# An antibody on the β-sheet of a WGR domain

The antibody Fv in this study covered a β-sheet face and the adjoining loops of a WGR domain protein from Planctomycetia. Arginines projected from the sheet, with an acidic loop on one side and a glycine-rich loop on the other.

Target sequence: MENLIRLAFEAHSIELNRHRHYEITVGRDLFDDWTVAIRYGRVGAGGQAQRWAAKQTADVKRLVSERLRRRLTAKKRIGCPYRLVMLDSAPGLDAAAWLPRELMARFF

Starting antibody: VH: EVKLVESGPELKKPGETVKISCKASGFTFTDYDINWVKQAPGKGLKWMGWISSYKGYPTYADDFKGRFAFSLETSASTAYLQINNLKNEDTATYFCARNNGFDYVMGYWGQGTTLTVSS VL: DIVMTQAPATLSVTPGDRVSLSCRASQSISKFLYWYQQKSHESPRLLLKYASKSLSGIPSRFSGSGSGSDFTLTINSVEPEDVGMYYCQNNQQSPLTFGGGTKLEIK

Here is the predicted structure of the unmutated complex.
């Protein structure tokens, strides 16, 4: 089993003393299920962790898109936007097939 | 071979500090998290939290926020558990366990460090 | 926090018996439940992950079932070396809480 895609985002405001991280990991377990794992909280702390399993890649892509769209409302909710700080994918993986390109562009 | 080797038994008095080590070998240390688990004598397992070996970010279960600190020495492939201002209820065996940052499976455990805190 | 409740607290059995250990989560954790065995004076050993998936080297007499909030570990034919504590663990979200354990002992 190994991670296929890992995304990390950070949101920072010096004025509001807000420093957040949000990580998404997508991979395949030893039993051929797809798993989406997140970690989020303050930068410097591990925060919260959650996982979901899905049978189909379409369900995984839908879940990832849903989580990314929620991060786009961060400026209104917490006063600062998330920016992508890391994208890592397995060798030979077509990351574009897994990540909605138009949605990802809004985090650069 | 994946191995986690913890430091030896500790005998302490209330108010003191202890630092337990967990030395890892047989895997790329920065790819995994190290969990800490407490087991008081005759009691069950209690998850204390973990530390990401990637960025050294610790997560603590609520009961372990405050006097407990996780840290890493990446160059020595070693994780640490420090307990400050020791109390009698800290008497327990403390395990380290490895999980990958993806599926949280604690498949590899240290042998445990017995801590006794007595007046 | 997700509370994991195990029952019974103690099982006293005869070698060869088929036994079932219950684990209930306070909310759905899907299949993200892991089972551990801890023999006296040893570290815990992972038996099953994802509620039902056995690991290499685990005897086939150990099996798991359940999803959502109700899970069962079954030992098909108990052997004397199975004496010890059995713990379930929520692995769906942090904190990764353990159940209180079930003690398996031989009559």
């Amino acid at each position: 089993m190994e991670n296929l895609i890992r995304l990390a985002f950070e949101a920072h405001s010096i004025e509001l003393n807000r420093h957040r991280h949000y990580e998404i990991t997508v991979g395949r377990d030893l039993f051929d299920d797809w798993t989406v794992a997140i970690r989020y909280g303050r930068v410097g702390a591990g925060g919260q962790a959650q996982r979901w399993a899905a049978k189909q890649t379409a369900d995984v892509k839908r879940l990832v898109s849903e989580r990314l769209r929620r991060r786009l409302t961060a400026k209104k909710r917490i006063g600062c936007p998330y920016r992508l700080v890391m994208l890592d994918s397995a060798p030979g993986l077509d990351a574009a097939a897994w990540l909605p390109r138009e949605l990802m562009a809004r985090f650069f | 071979e994946v191995k986690l080797v913890e430091s030896g038994p500790e005998l302490k008095k209330p108010g003191e500090t202890v630092k337990i080590s967990c030395k890892a070998s047989g895997f790329t240390f920065t790819d995994y998290d190290i969990n800490w688990v407490k087991q008081a004598p005759g009691k069950g397992l209690k998850w204390m939290g973990w530390i990401s070996s990637y960025k050294g970010y610790p997560t603590y279960a609520d009961d372990f926020k405050g006097r407990f600190a996780f840290s890493l020495e990446t160059s020595a492939s070693t994780a640490y558990l420090q307990i400050n201002n020791l109390k009698n209820e800290d008497t327990a065996t403390y395990f380290c366990a490895r999980n990958n940052g993806f599926d949280y499976v604690m498949g590899y455990w240290g042998q445990g460090t017995t801590l006794t805190v007595s007046s | 926090d997700i509370v994991m409740t195990q029952a019974p607290a103690t099982l006293s059995v005869t070698p060869g018996d088929r036994v079932s250990l219950s684990c209930r989560a306070s909310q759905s954790i899907s299949k993200f439940l892991y089972w551990y065995q801890q023999k006296s004076h040893e570290s815990p050993r992972l038996l099953l992950k994802y509620a039902s998936k056995s690991l290499s080297g685990i005897p086939s007499r150990f099996s798991g079932s359940g999803s959502g909030s109700d899970f069962t570990l079954t030992i098909n034919s108990v052997e004397p070396e199975d004496v010890g504590m059995y713990y379930c663990q929520n692995n769906q979200q942090s904190p990764l809480t353990f159940g209180g354990g079930t003690k398996l002992e031989i009559k």

All structures and outcomes here were computed predictions, not measurements. Each variant was compared with the parent sequence, meaning the best design up to that point, and mutations were carried forward only when a variant became the new parent. Antibody residues are marked heavy or light, and numbering runs sequentially along each chain.

## Light CDR3 and heavy CDR2

Light Gln93Lys left predicted affinity about the same. The glutamine had both packed against and hydrogen-bonded to target Gln50, whereas lysine kept only the packing. That hydrogen bond therefore seemed to contribute little.

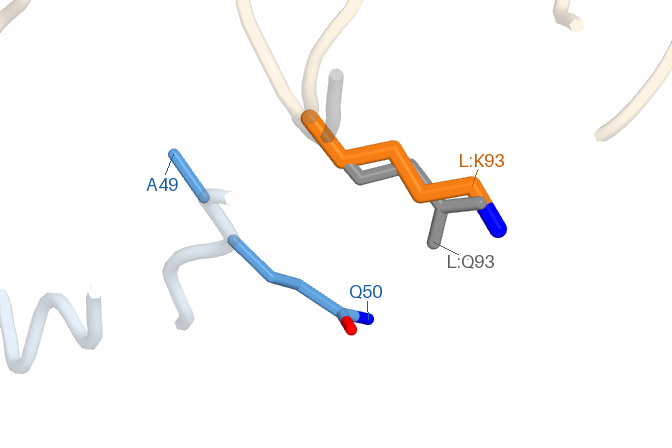
Light Gln93Lys beside target Ala49 and Gln50, with the old side chain in gray, the new one in orange and target residues in blue. Each close-up shows one of several predicted models, with close polar atoms joined by dashes; only those that persist from model to model count as bonds in the text.

The variant combining heavy Tyr57Arg and Thr59Val was predicted to bind far more weakly. Heavy Tyr57 had rested on target His21, Val43, Gly44 and Ala45, while heavy Thr59 had touched target Gly46 and hydrogen-bonded to the Gly47 backbone. The variant could not be placed reliably on the target. A glycine-rich loop exposes backbone that suits a flat ring and a hydroxyl, so either loss could have mattered.

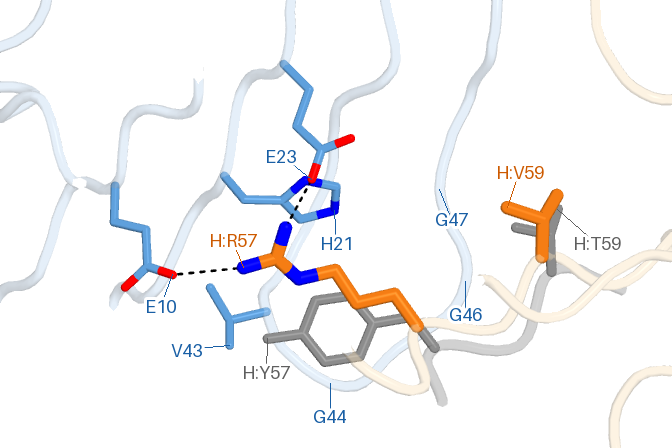
Heavy Tyr57Arg and Thr59Val with target His21, Val43, Gly44, Gly46 and Gly47.

## The tip of heavy CDR3

With heavy Phe102Leu, predicted binding was essentially unchanged. The ring had spread across target Met1, Asn3, Thr25, Val26, Gly27 and Thr35, of which leucine reached only Asn3 and Thr25. A salt bridge from heavy Lys55 to target Glu10 also disappeared without evident cost.

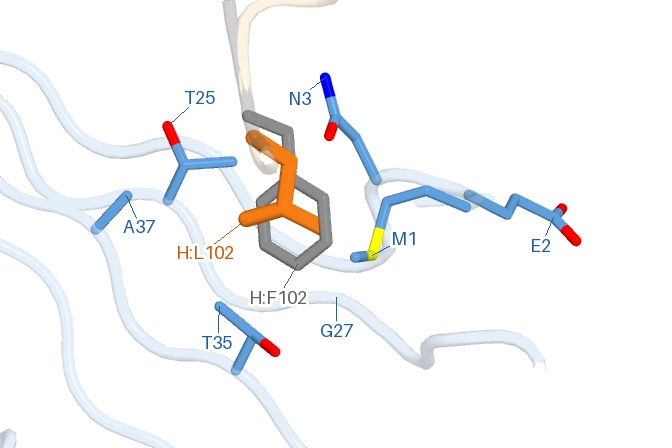
Heavy Phe102Leu with target Met1, Asn3, Thr25, Gly27 and Thr35.

Heavy Phe102Gly was also predicted to bind about as well as the parent sequence. Glycine gave up all of the ring's packing and merely grazed target Arg51. Although the phenylalanine touched a broad surface, it apparently brought little net benefit.

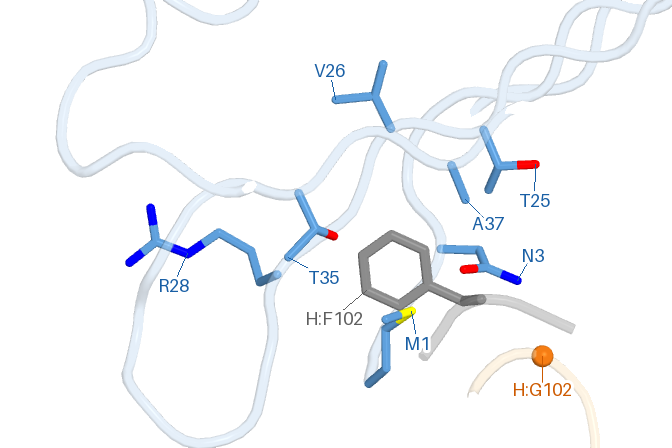
Heavy Phe102Gly with target Met1, Asn3, Thr25, Val26 and Thr35.

## The sheet's arginines and the flanking acids

Together, heavy Gly101Ser and light Gln92Arg increased predicted affinity, and this variant became the parent sequence. Heavy Gly101 had made no steady contact, but the serine's backbone hydrogen-bonded to target Arg39. Light Arg92 preserved the glutamine's hydrogen bonds to the backbone of target Arg51 and added packing against that residue.

Elsewhere, light Tyr50 gained a hydrogen bond to target Arg51 and left target Phe31. Heavy Thr59 lost its packing on target Gly46, and light Ser94 its bond to target Gln48. Fuller engagement of the target's arginines plausibly outweighed these losses, though neither mutation could be credited separately.

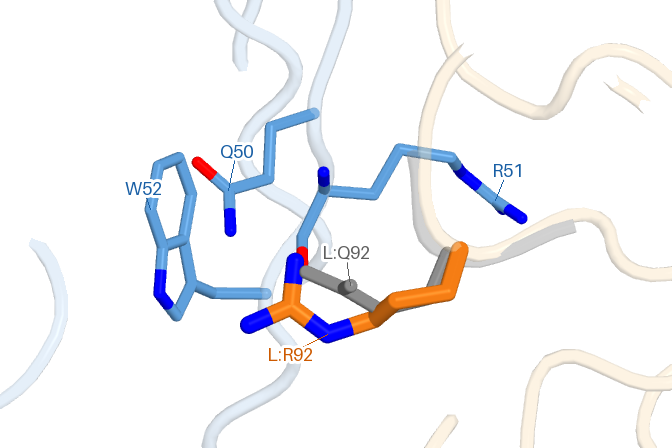
Light Gln92Arg with target Gln50, Arg51 and Trp52.

Heavy Lys55Tyr gave a poorer predicted binder. In this parent the lysine only brushed target Glu10. Tyrosine packed on target Ala8 instead, and light Tyr50 regained contact with target Phe31. A positive charge near the glutamate may have been useful, but the contacts did not clearly explain the decline.

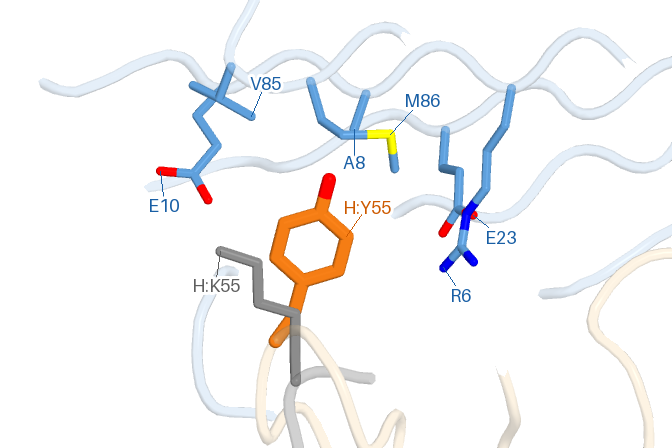
Heavy Lys55Tyr with target Arg6, Ala8, Glu10 and Glu23.

Light Lys31Leu decreased predicted affinity. The lysine had formed salt bridges with target Asp29 and Asp33, whereas leucine found no lasting partner. Heavy Thr59 recovered its packing on target Gly46, but this apparently could not make up for a side chain with nothing polar to offer the acidic loop.

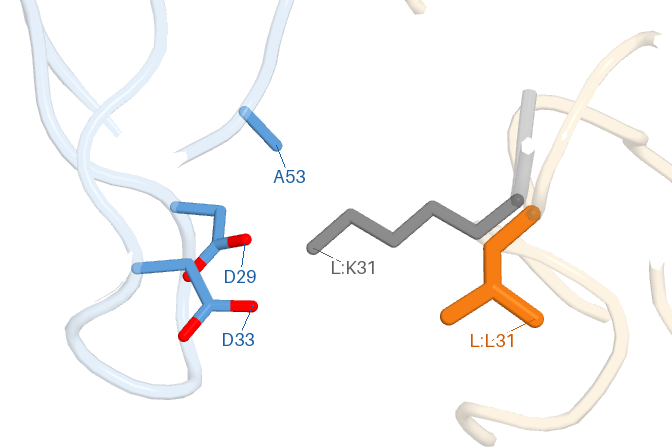
Light Lys31Leu with target Asp29, Asp33 and Ala53.

## Heavy CDR3 across the sheet

Heavy Phe102Leu, now made alongside heavy Ser101 and light Arg92, was predicted to bind more tightly and was carried forward. Phenylalanine had packed on target Met1, Glu2, Asn3, Thr25 and Gly27, with its backbone bonded to target Arg51. Leucine lay against target Met1, Thr25, Val26, Gly27 and Thr35. Since the same mutation had been neutral earlier, the intervening changes may have let the branched side chain settle better onto the sheet. The value of a mutation depended on its background.

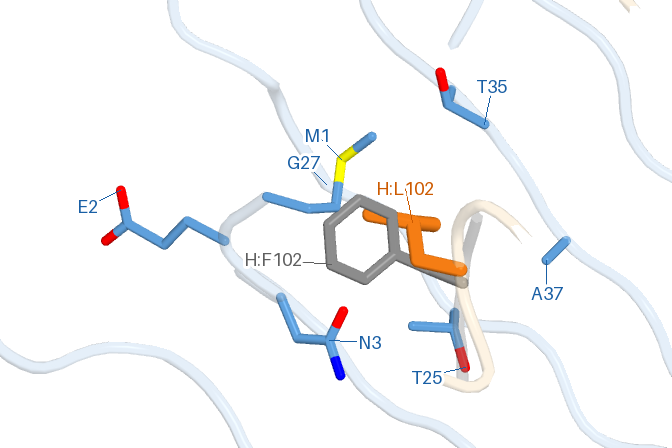
Heavy Phe102Leu with target Met1, Glu2, Asn3, Thr25, Gly27 and Thr35.

Pairing heavy Leu102Met with heavy Tyr104Asp produced a far poorer predicted binder. The leucine had covered the patch around target Thr25, and the tyrosine had lain against target Ala49 and Arg51. No dependable model of the new contacts emerged. Aspartate might seem a natural partner for arginine, but it lacks the ring's broad packing surface. That was one plausible cause, although the methionine may have contributed too.

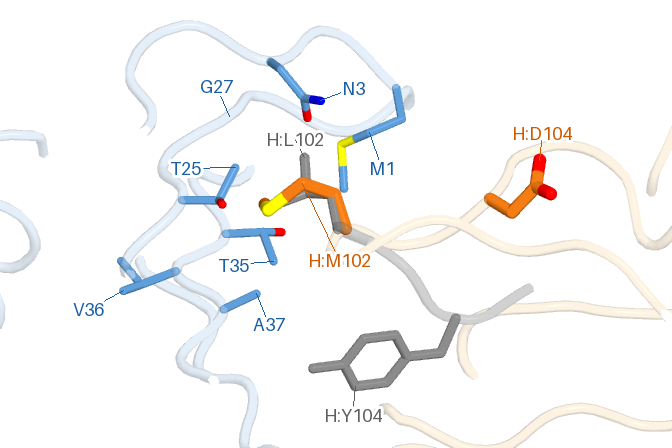
Heavy Leu102Met and Tyr104Asp with target Met1, Thr25, Gly27, Thr35 and Ala37.

## The margins of the interface

Heavy Tyr54Lys made no appreciable difference to predicted affinity. Tyrosine had made only glancing contact with target Arg6, and lysine put a like charge near it. Heavy Ser101 gained a hydrogen bond to that arginine, while light Lys49 lost a salt bridge to target Asp29. These effects may have been small or may have cancelled.

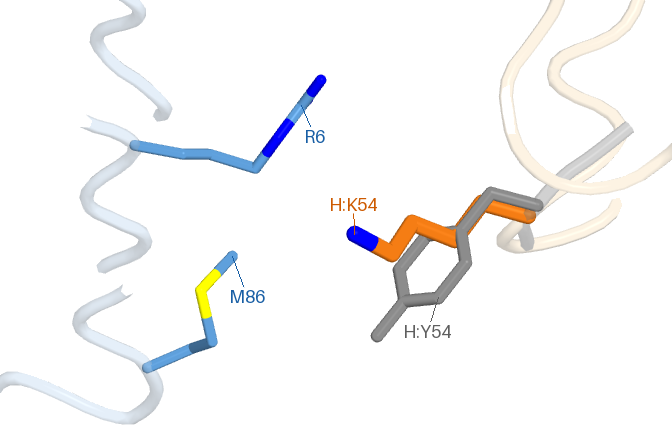
Heavy Tyr54Lys with target Arg6 and Met86.

A variant carrying heavy Thr59Asn, light Lys31Ile and light Arg92Ile was predicted to bind much worse. In the parent sequence, heavy Thr59 touched target Gly46, light Lys31 paired with target Asp33, and light Arg92 bonded to the target Arg51 backbone while packing on Arg51 and Trp52. The new complex was too uncertain to interpret. Isoleucine at light 31 recalled the unfavorable leucine there, but the damage could not be assigned to one mutation.

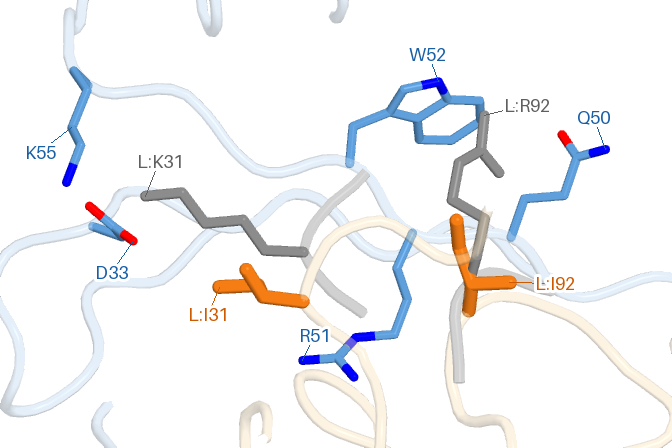
Light Arg92Ile and Lys31Ile with target Asp33, Gln50, Arg51 and Trp52.

## Around target Arg51

Heavy Tyr104Trp gave a better predicted binder and entered the parent sequence. Tryptophan retained the tyrosine's contacts with target Ala49 and Arg51 and extended to Ala37 and Gln50. Light Tyr50 also shifted its packing from target Met1 to Arg51. Alanines leave room above a sheet, and the larger indole ring probably filled that room more completely.

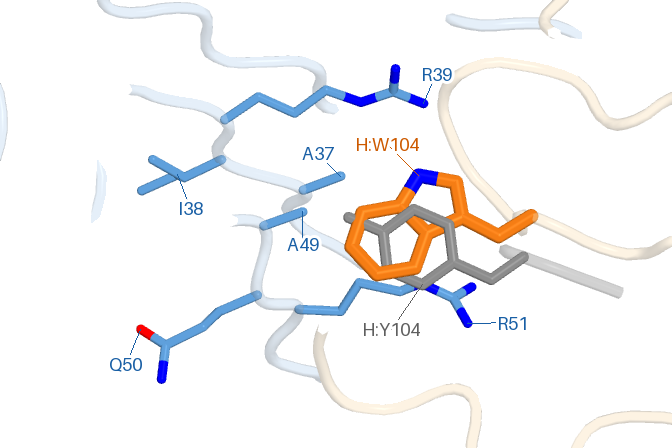
Heavy Tyr104Trp with target Ala37, Arg39, Ala49, Gln50 and Arg51.

With heavy Thr59Leu, heavy Asn99Tyr and light Tyr50Arg, predicted affinity decreased sharply. Heavy Leu59 packed on target Gly47 and Gln48, where threonine had only skimmed the loop, and heavy 99 stayed in marginal contact with target Arg39. Light Tyr50 had packed on target Asp32 and Arg51 and hydrogen-bonded to the latter. Its replacement formed salt bridges with target Asp29 and Asp33 but brought a positive charge close to Arg51.

Heavy CDR2 also gained hydrogen bonds to target Arg39 and Glu10, while heavy Tyr57 left target Ala45. The new polar contacts were evidently not enough. Repulsion at target Arg51 was a plausible cause, though it was not tested alone.

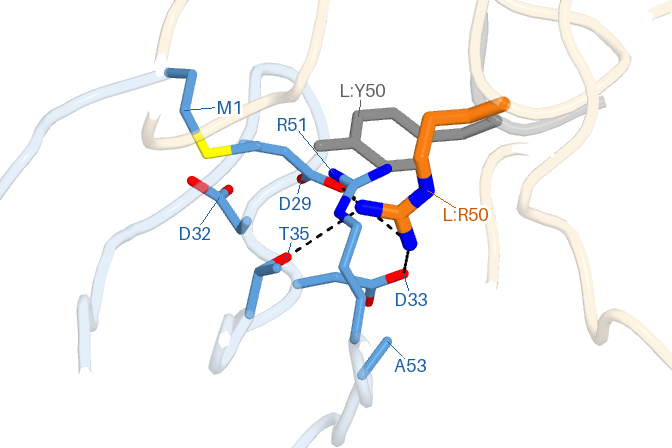
Light Tyr50Arg with target Asp29, Asp32, Asp33 and Arg51.

Light Phe32Tyr was predicted to bind more weakly. Phenylalanine had contacted target Thr35, Arg51, Trp52 and Ala53, whereas tyrosine hydrogen-bonded to Thr35 and packed only on Arg51. The light chain picked up contacts along the acidic loop, but light Tyr50 lost both its packing and its hydrogen bond with target Arg51. Accommodating the added hydroxyl may have disturbed the groups around that arginine.

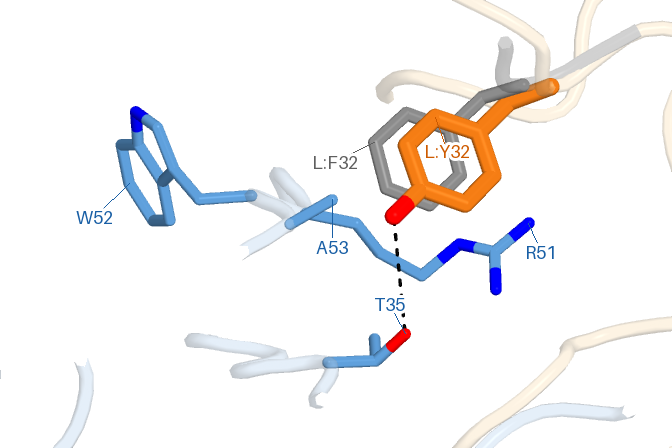
Light Phe32Tyr with target Thr35, Arg51, Trp52 and Ala53.

Heavy Trp104Leu caused a large decrease in predicted affinity. Leucine still touched target Arg51 but no longer reached Ala37, Ala49 or Gln50, and light Tyr50 stopped packing on the arginine. New contacts elsewhere, with target Arg39, Asp29 and Gln48, did not compensate. Together with the gain from tyrosine to tryptophan, this suggested that the site needed a broad ring and that hydrophobicity alone was insufficient.

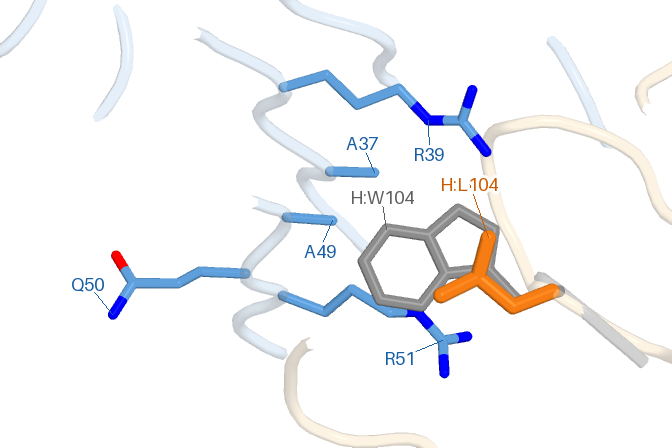
Heavy Trp104Leu with target Ala37, Ala49, Gln50 and Arg51.

## Light CDR1 and the acidic loop

The combination of heavy Asp103Trp, light Phe32Glu and light Gln93Tyr was a much poorer predicted binder. Heavy Asp103 had bonded through its backbone to target Arg51, while tryptophan lay against target Asp29 and Leu30 instead. Light Glu32 exchanged the ring's packing for a salt bridge to target Arg51, and light Tyr93 stayed on target Gln50 without the hydrogen bond.

Light Asn91 also lost its bond to target Arg51, light Lys31 its salt bridge to target Asp33, and heavy Leu102 its contact with target Met1. The new charge pair apparently could not offset this wider disruption, which could not be traced to any single mutation.

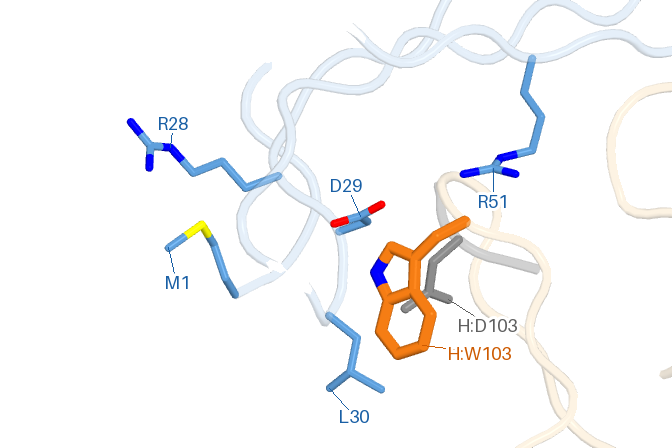
Heavy Asp103Trp with target Arg28, Asp29, Leu30 and Arg51.

The combination of heavy Asp31Gly, light Lys31Tyr and light Phe32Val was predicted to bind better and became the parent sequence. Heavy Gly31 lightly touched target Arg6, where aspartate had made no stable contact. Light Tyr31 replaced the lysine's salt bridge to target Asp33 with a hydrogen bond, packed on target Asp33 and Ala53, and bonded to the Ala54 backbone. Light Val32 surrendered the ring's packing and only brushed target Arg51 and Ala53.

Heavy Leu102 gained contact with target Leu4, while heavy Asp103 came near the like charges of target Asp29 and Asp32. Target Arg51 lost bonds from the backbones of heavy Leu102 and light Asn91, along with packing from light Arg92. The tyrosine's reach, perhaps helped by a smaller neighbor, may have outweighed these costs, but no variant isolated it.

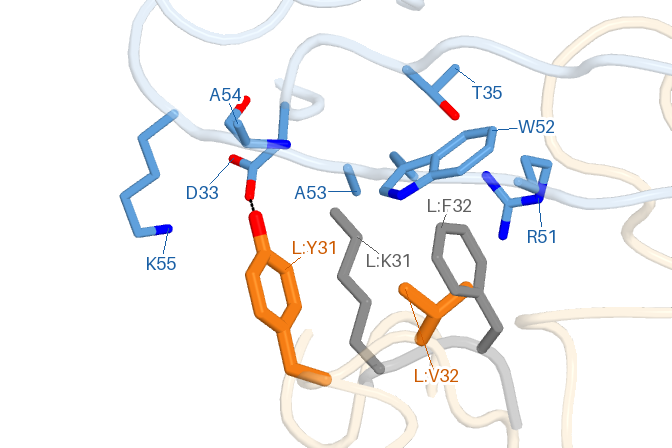
Light Lys31Tyr and Phe32Val with target Asp33, Arg51, Ala53 and Ala54.

## The whole interface

That variant was the best overall and was predicted to bind far more tightly than the starting antibody. It carried heavy Asp31Gly, Gly101Ser, Phe102Leu and Tyr104Trp, with light Lys31Tyr, Phe32Val and Gln92Arg, and its interface was modelled with confidence.

Final antibody: VH: EVKLVESGPELKKPGETVKISCKASGFTFTGYDINWVKQAPGKGLKWMGWISSYKGYPTYADDFKGRFAFSLETSASTAYLQINNLKNEDTATYFCARNNSLDWVMGYWGQGTTLTVSS VL: DIVMTQAPATLSVTPGDRVSLSCRASQSISYVLYWYQQKSHESPRLLLKYASKSLSGIPSRFSGSGSGSDFTLTINSVEPEDVGMYYCQNNRQSPLTFGGGTKLEIK

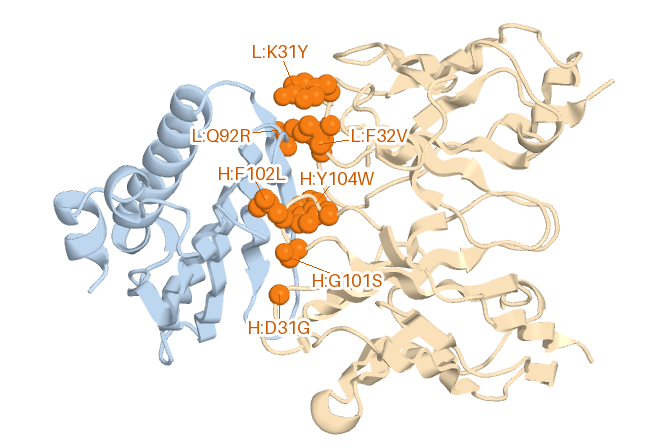
The whole final complex, with the target in pale blue, the antibody in pale orange and side chains that differ from the start as orange spheres.

The predictions favored a binder built around the target strand from Ala49 to Ala53. The clearest preference was for a large aromatic at heavy 104, with tryptophan covering target Ala37, Ala49, Gln50 and Arg51. Light Tyr34, Tyr50 and Asn91 offered that arginine neutral hydrogen-bonding partners, while light Arg92 and Ser94 paired with the strand's backbone.

At the acidic loop, the predictions favored a side chain at light 31 able to bond with target Asp33, either lysine or, in the best combination, tyrosine beside a small light Val32. On the other side, the best design retained salt bridges from heavy Asp33 to target Arg39 and from heavy Lys55 to target Glu10, with heavy Trp50 on the sheet and heavy Tyr57 on the glycine-rich loop. Of these four, only the lysine was tested alone. Heavy 54 and light 93 tolerated lysine, and heavy 102 favored leucine only after other changes.

The single changes to avoid, by these predictions, were leucine at heavy 104 or light 31 and tyrosine at heavy 55 or light 32. Less certainly, because the evidence came from combined mutations, they also disfavored trading the packed rings around target Arg51 or on the glycine-rich loop for charged side chains, even where a new salt bridge formed.